# Designing a minibinder against an outer membrane β-barrel protein

The target is an outer membrane protein beta-barrel domain-containing protein from Gammaproteobacteria.

Target sequence: MRKSYMLVLGACFLSASALAEGRGWVFFPAFKEGWNPHFTFAATAGYMDPDSSLGDADTTWGLQLSLDCPWFMPPKGAIRQVFNYNAYEDGKLTLQTIEMNPRYFMTITPGLILGIGPGIGYVIADADVGRDANMWALQVGADLEYRYEHLFLGLSARYQHTQQERVGIDDEGADNWLTLLKAGITF

Starting binder: DREAELQVQISVLSQFIIFKIMILVVMAGTGSPEEREKIARELREDMAELRRLVEELERVRSQ

Predicted structure:
């Protein structure tokens, strides 16, 4: 099953790369002289609304690391890899998520960028009663980010669809919306 | 365009490898031993495949 997802994602990237090859894409920009990843480390706080009988919408906290994609650089805009850890707890349900969210960013005005993209996630769901589950997930989301010198601020929202494993007694999966404020530094 | 195919495959696989390492770090404190071993086994398989792909890319480039 997991190998099938890798093949599908690989096929999608191969198709896009073949179409874009003559249009100025750069592969492996991390190996080019002068490449700057713009590492950004941020703390996040926000709000998660899970589709679950075990927990209500509640506040969350997390950490984010992001960088310019070391594998692909488009001719316009930028691709950034965004790695999230997020912790949600509402009495009966704990969700820890780890996410990898590539985002295609467009510049709105100097210092302000807007990005969208898909992602993959891994959800560790602990229920007070019944079954726990570890679930792979897919998500789609958008980010608005502001950078000035080393200062980083951002907003994001994403929808996540998890594997529909049993959680607690009667729930399947932990599909959710997550909205975040982000604050940190860019190196 | 075999070189480009390999570059994409290496890129995608590298991203999954990094992601699984992050999962294992989080699971060190909270995950079940069975799930942790499953992810670790997948990571070892992915690293072996990455080695294979890199070697193949080097062969293609040396032609």
């Amino acid at each position: 099953m997991r190998k099938s997802y890798m093949l599908v994602l690989g096929a999608c990237f191969l198709s896009a790369s073949a179409l874009a090859e003559g249009r100025g894409w750069v592969f492996f920009p991390a190996f080019k002289e002068g490449w700057n990843p713009h590492f950004t480390f941020a703390a996040t706080a926000g709000y998660m609304d899970p589709d679950s009988s075990l927990g209500d919408a509640d506040t969350t906290w997390g950490l984010q690391l992001s960088l310019d994609c070391p594998w692909f650089m488009p001719p316009k805009g930028a691709i950034r890899q965004v790695f999230n850890y997020n912790a949600y707890e509402d009495g009966k349900l704990t969700l820890q998520t780890i996410e990898m969210n590539p985002r295609y960013f467009m510049t709105i005005t100097p210092g302000l960028i807007l990005g969208i993209g898909p992602g993959i996630g891994y959800v560790i769901a602990d229920a007070d009663v019944g079954r726990d589950a570890n679930m792979w997930a897919l998500q789609v989301g958008a980010d608005l980010e502001y950078r000035y010198e080393h200062l980083f601020l951002g907003l994001s929202a994403r929808y996540q669809h998890t594997q529909q494993e049993r959680v607690g007694i009667d729930d399947e999966g932990a599909d959710n919306w997550l909205t975040l404020l982000k604050a940190g530094i860019t190196f | 365009d075999r070189e480009a195919e390999l570059q994409v495959q290496i890129s995608v696989l590298s991203q999954f490898i990094i992601f699984k390492i992050m999962i294992l770090v989080v699971m060190a404190g909270t995950g079940s031993p069975e799930e942790r071993e499953k992810i670790a086994r997948e990571l070892r398989e992915d690293m072996a495949e990455l080695r294979r792909l890199v070697e193949e890319l080097e062969r293609v480039r040396s032609q």

Every structure and every effect on binding described here is a computer prediction, and none has been measured.

## 1. Positions 5, 26 and 39

With tryptophan in place of Glu5, leucine in place of Val26 and tyrosine in place of Ile39, the binder likely binds more loosely. In the starting design, Val26 rests on the target's Tyr85 and Ile98, Ile39 meets its Tyr122, and Glu5 has no stable partner. The mutant cannot be placed reliably on the target. All three side chains grow, so crowding is plausible, but we cannot blame any one. The starting design remains the parent sequence, the best so far and the basis of the next mutant.

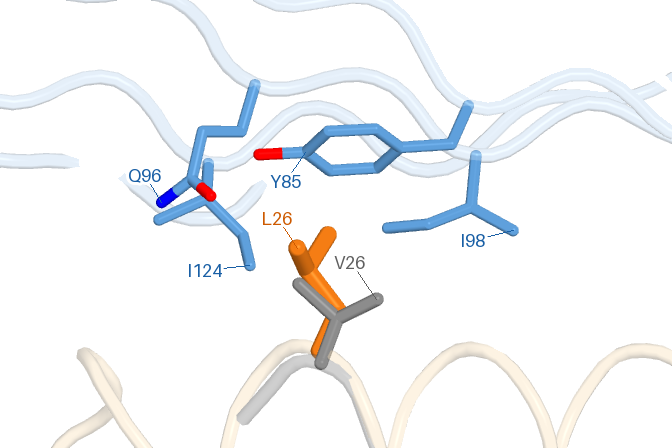
Leucine (orange) in place of Val26 (gray), overlaid on the parent pose, with target Tyr85, Gln96, Ile98 and Ile124 (blue). In every panel, a dashed line is a polar contact in that particular model; the text follows the consensus of the predictions, so the two can differ.

## 2. Position 11

The mutant with phenylalanine in place of Ser11 is expected to lose affinity. Ser11, in the binder's first helix, lies against the target's loop residues Trp71 and Phe72. An aromatic ring might seem to suit them, yet no dependable binding arrangement emerges, perhaps for lack of room. Serine stays.

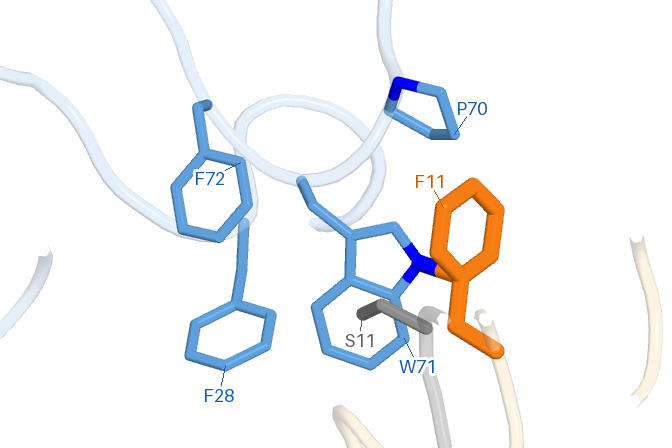
Phenylalanine in place of Ser11, with target Phe28, Pro70, Trp71 and Phe72.

## 3. Position 14

For glutamine in place of Ser14, the computed call is improved binding. Serine only leans on the target's Trp71, whereas glutamine keeps that contact and adds a hydrogen bond to the same residue. Its greater length probably brings a polar group within reach. This mutant becomes the parent sequence.

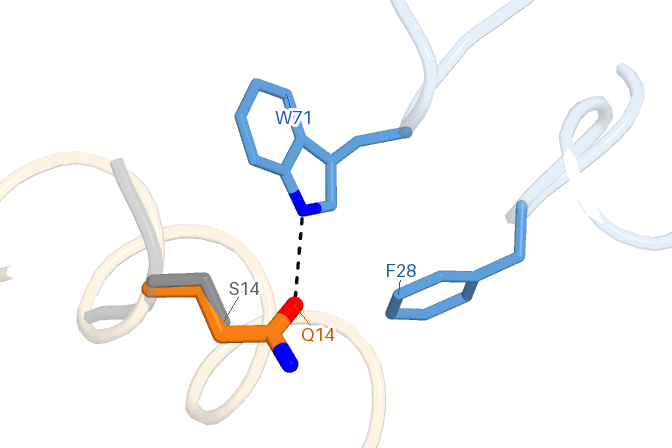
Glutamine in place of Ser14, with target Phe28 and Trp71.

## 4. Position 19

The mutant with histidine in place of Phe19 shows greatly reduced binding in the prediction. Phe19, midway along the first helix, covers the target's Ile98, Glu99, Met100, Ile120, Gly121, Tyr122 and Trp136. With histidine, the binder's position becomes uncertain. In this sequence, a smaller, more polar ring seems a poor substitute on that largely hydrophobic surface. We keep phenylalanine.

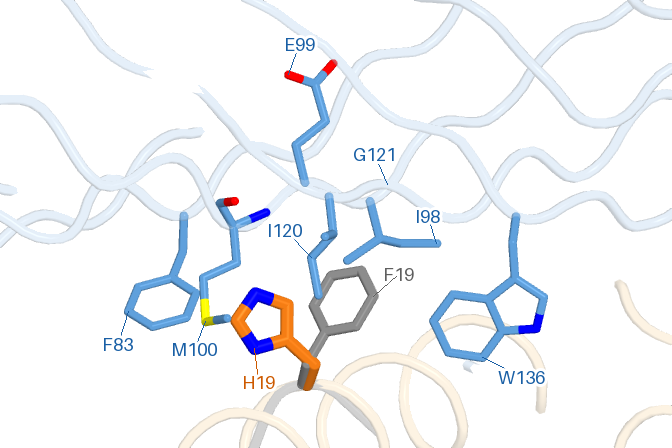
Histidine in place of Phe19, overlaid on the parent pose, with target Ile98, Met100, Ile120 and Trp136.

## 5. Position 11

With glycine in place of Ser11, the predicted affinity rises. Glycine only grazes the target's Phe28, Trp71 and Phe72, but the binder's Val8 gains contacts with target Phe27 and Phe72. Removing the side chain may let the helix settle closer to these rings, which also fits the result with phenylalanine here. Gly11 is carried forward.

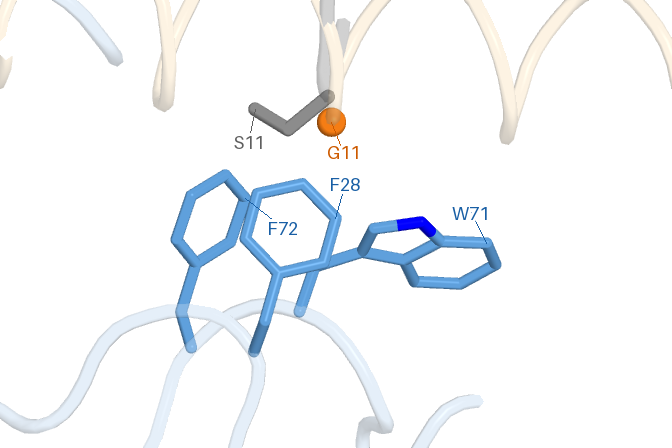
Glycine in place of Ser11, with target Phe28, Trp71 and Phe72.

## 6. Positions 13 and 20

Valine in place of Leu13, with histidine in place of Lys20, is worth a look because it improves predicted binding. Leu13 has no lasting contact, while valine meets the target's Met6. His20 keeps lysine's contact with target Trp136 and adds Arg2, which may prefer a mostly neutral neighbor to a positive one. The binder's Val12 also gains target Met6, and its Phe16 gains Arg2 and Met100. Both replacements enter the parent sequence, though their contributions cannot be separated.

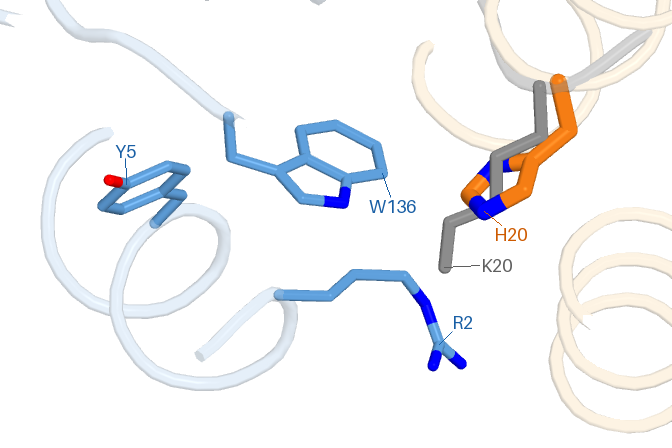
Histidine in place of Lys20, with target Arg2, Tyr5 and Trp136.

## 7. Position 19

With histidine in place of Phe19 in this updated parent sequence, the binder likely binds far more loosely. Phenylalanine still spans the target's strands around Ile98, Ile120 and Trp136, and the mutant again has no trustworthy placement. The replacements at 11, 13 and 20 evidently do not compensate, so Phe19 stays.

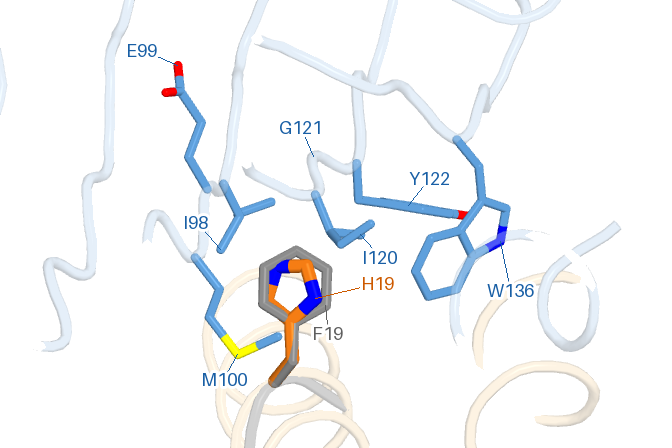
Histidine in place of Phe19, overlaid on the parent pose, with target Ile98, Met100, Tyr122 and Trp136.

## 8. Position 30

The mutant with leucine in place of Thr30 is expected to lose much of its affinity. This position lies in the loop between the binder's helices, and neither side chain holds on to the target. Farther away, the binder's Phe16 loses target Arg2 and Met100. Leucine may disturb the loop, but the contacts do not explain so large a drop. We retain threonine.

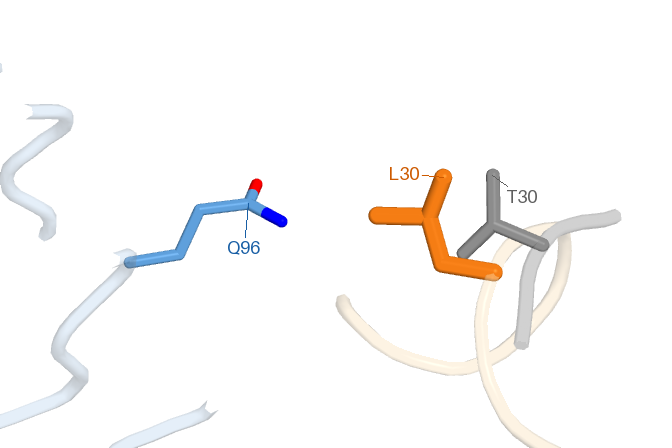
Leucine in place of Thr30, with target Gln96.

## 9. Position 18

For valine in place of Ile18, the computed call is essentially unchanged binding. Both branched hydrophobic side chains sit against the target's Trp71 and Phe83, so isoleucine's extra carbon appears dispensable. The binder's Val12 loses target Met6 and Leu9, and its Phe16 loses Met100, at no evident cost. The parent sequence keeps Ile18.

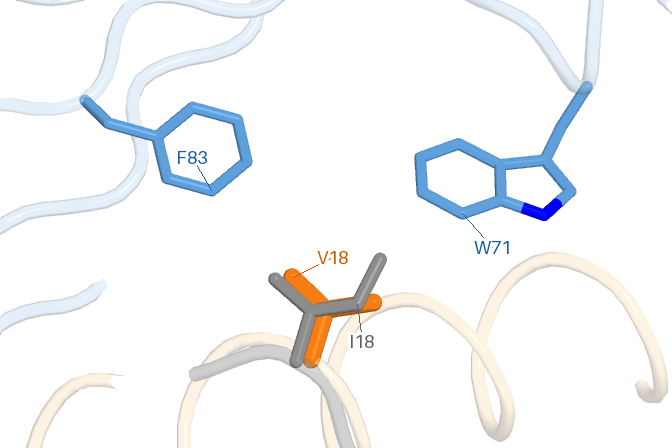
Valine in place of Ile18, with target Trp71 and Phe83.

## 10. Position 19

The mutant with valine in place of Phe19 shows sharply reduced binding in the prediction, and no reliable complex emerges. Valine is hydrophobic, but probably too short to cover the target surface from Ile98 to Trp136 as a flat ring does. Phenylalanine is retained.

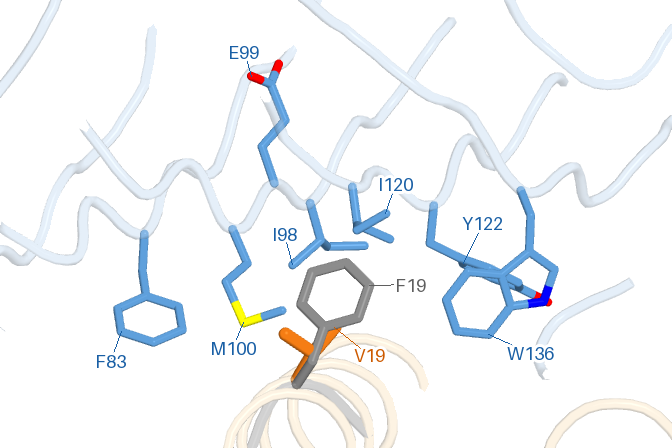
Valine in place of Phe19, overlaid on the parent pose, with target Phe83, Ile98, Met100 and Trp136.

## 11. Positions 19, 32 and 35

With histidine in place of Phe19, lysine in place of Ser32 and alanine in place of Glu35, the predicted affinity rises. His19 hydrogen-bonds to the backbone of target Ile98 and lies against Ile98, Met100, Ile120, Gly121 and Trp136, giving up Glu99 and Tyr122. In the binder's loop, Ser32 has no steady partner, but lysine forms a salt bridge with target Asp132. Glu35, in the second helix, rests on target Asn134, which alanine merely brushes. Elsewhere, the binder's Val8 gains target Gly10 and its Ile23 gains Ile98, while its Phe16 loses Trp136 and its Met22 loses Ile98.

Histidine alone is strongly disfavored in this same parent sequence, so the reversal depends on Lys32, Ala35 or both. Perhaps the salt bridge steadies an arrangement in which histidine can satisfy its polar ring. All three replacements are carried forward.

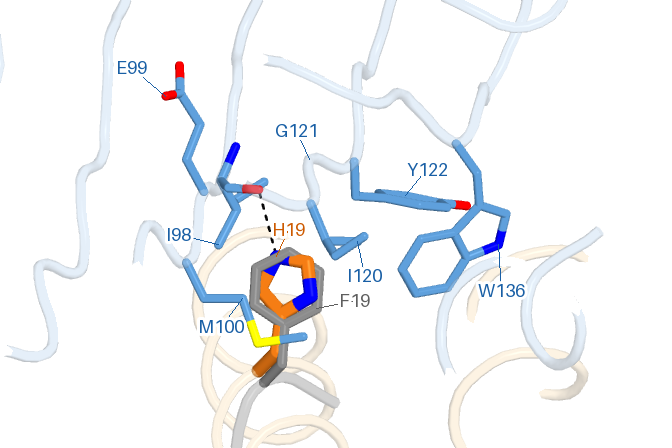
Histidine in place of Phe19, with target Ile98, Met100, Ile120, Gly121 and Trp136.

## 12. Position 1

Serine in place of Asp1 is worth a look because it hardly moves predicted binding. Neither residue engages the target from the binder's N-terminus, so this charge seems unimportant. The parent sequence is unchanged.

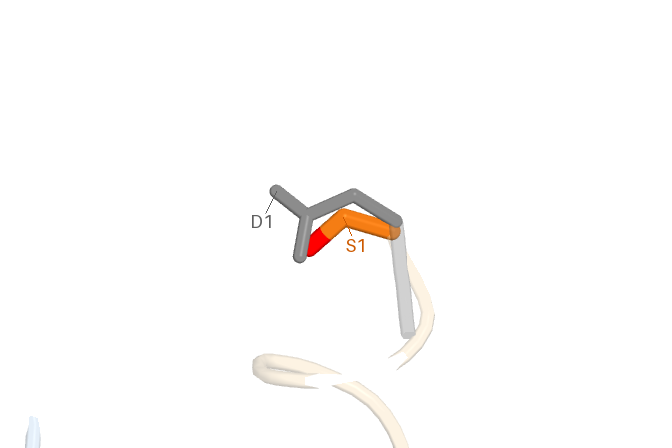
Serine in place of Asp1, with no target residue near enough to draw.

## 13. Positions 4 and 42

With arginine in place of Ala4 and glutamine in place of Glu42, the binder likely binds about as before. Arg4 keeps alanine's contact with target Phe27 and adds Leu14. Gln42 still lies against target Arg2 but trades a salt bridge for a hydrogen bond, and the binder's Phe16 loses Arg2. A gain may offset a loss, or both replacements may be neutral. Neither is kept.

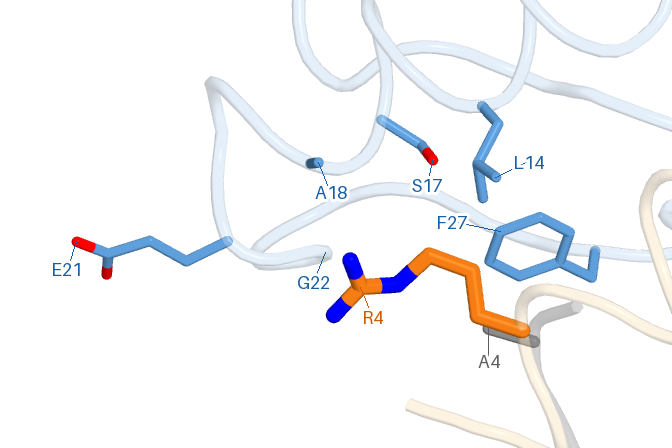
Arginine in place of Ala4, with target Leu14, Glu21 and Phe27.

## 14. Position 28

The mutant with glycine in place of Ala28 is expected to lose a great deal of affinity. Ala28 begins the binder's loop and has no regular target contact, yet without it the binding arrangement is uncertain. Contacts cannot explain this, although glycine's flexibility might loosen the turn between the helices. Alanine stays.

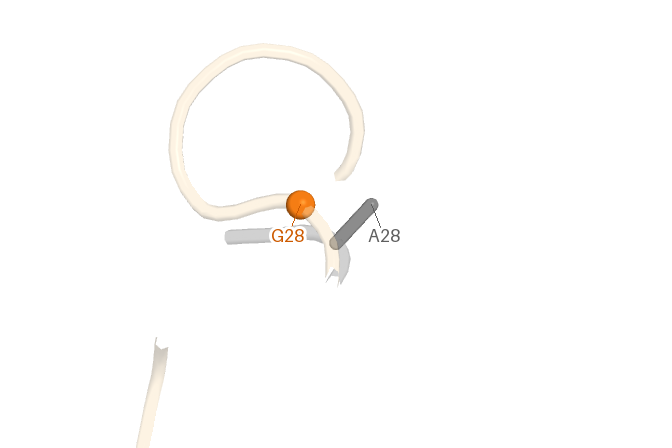
Glycine in place of Ala28, overlaid on the parent pose, with no target residue near enough to draw.

## 15. Positions 26 and 46

For serine in place of Val26 with glutamate in place of Asp46, the computed call is severely weakened binding. The mutant cannot be positioned with confidence. Serine puts a hydroxyl where valine meets target Tyr85 and Ile98, while glutamate lengthens a side chain that forms a salt bridge with target Arg2. Either could be responsible, and both are discarded.

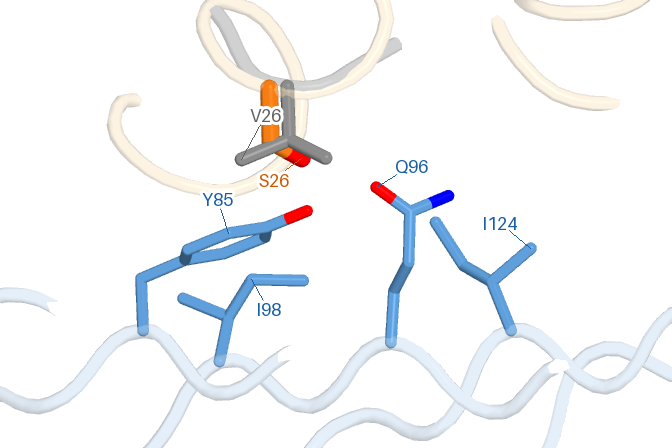
Serine in place of Val26, overlaid on the parent pose, with target Tyr85, Gln96, Ile98 and Ile124.

## 16. Position 4

The mutant with aspartate in place of Ala4 shows greatly reduced binding in the prediction, with no dependable placement. Ala4 touches the target's Phe27. Aspartate would hold a negative charge close to that ring, whereas the arginine tolerated in mutant 13 can offer a hydrocarbon stem and keep its charge farther out. We keep alanine.

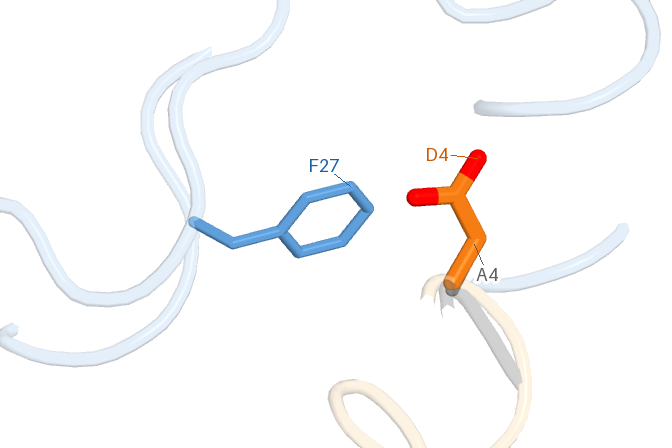
Aspartate in place of Ala4, overlaid on the parent pose, with target Phe27.

## What the predictions favor

The best design is mutant 11, which carries Gly11, Val13, Gln14, His19, His20, Lys32 and Ala35. Its modelled interface is confident, and its predicted binding is far better than that of the starting design.

Final binder: DREAELQVQIGVVQQFIIHHIMILVVMAGTGKPEAREKIARELREDMAELRRLVEELERVRSQ

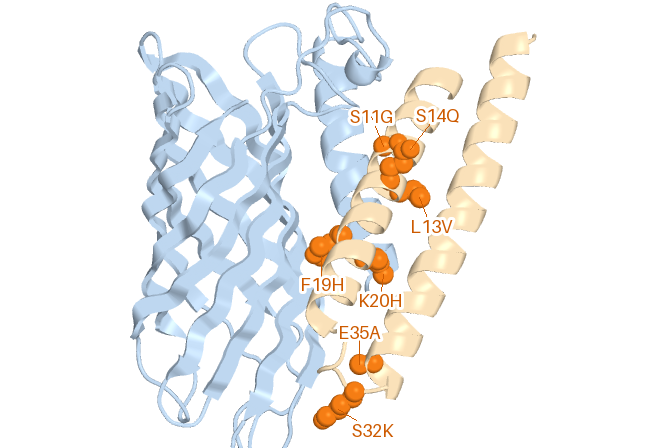
The final complex, with the target pale blue, the binder pale orange and side chains that differ from the start as orange spheres.

The binder's first helix carries most of the interface. Against the target's aromatic loops around Phe27 and Trp71, the predictions favor glycine at 11 and a hydrogen-bonding glutamine at 14, with Val8 making hydrophobic contact. Against its strands, the best design has hydrophobic side chains at 16, 18, 22, 23 and 26, and valine serves about as well as isoleucine at 18. Position 19 appears to need a ring: phenylalanine, or histidine when accompanied by Lys32 and Ala35.

Val13 and His20 are favored as a pair. Charge matching completes the modelled interface, with the binder's Lys32 facing target Asp132, and its Glu42, Glu45 and Asp46 surrounding target Arg2.

The predictions argue against bulk at 11, valine or an unsupported histidine at 19, and aspartate at 4. Replacing Val26 deserves caution, although it is only tested alongside other changes. They also disfavor glycine at 28 and leucine at 30, even though the original loop residues there make no steady contact with the target.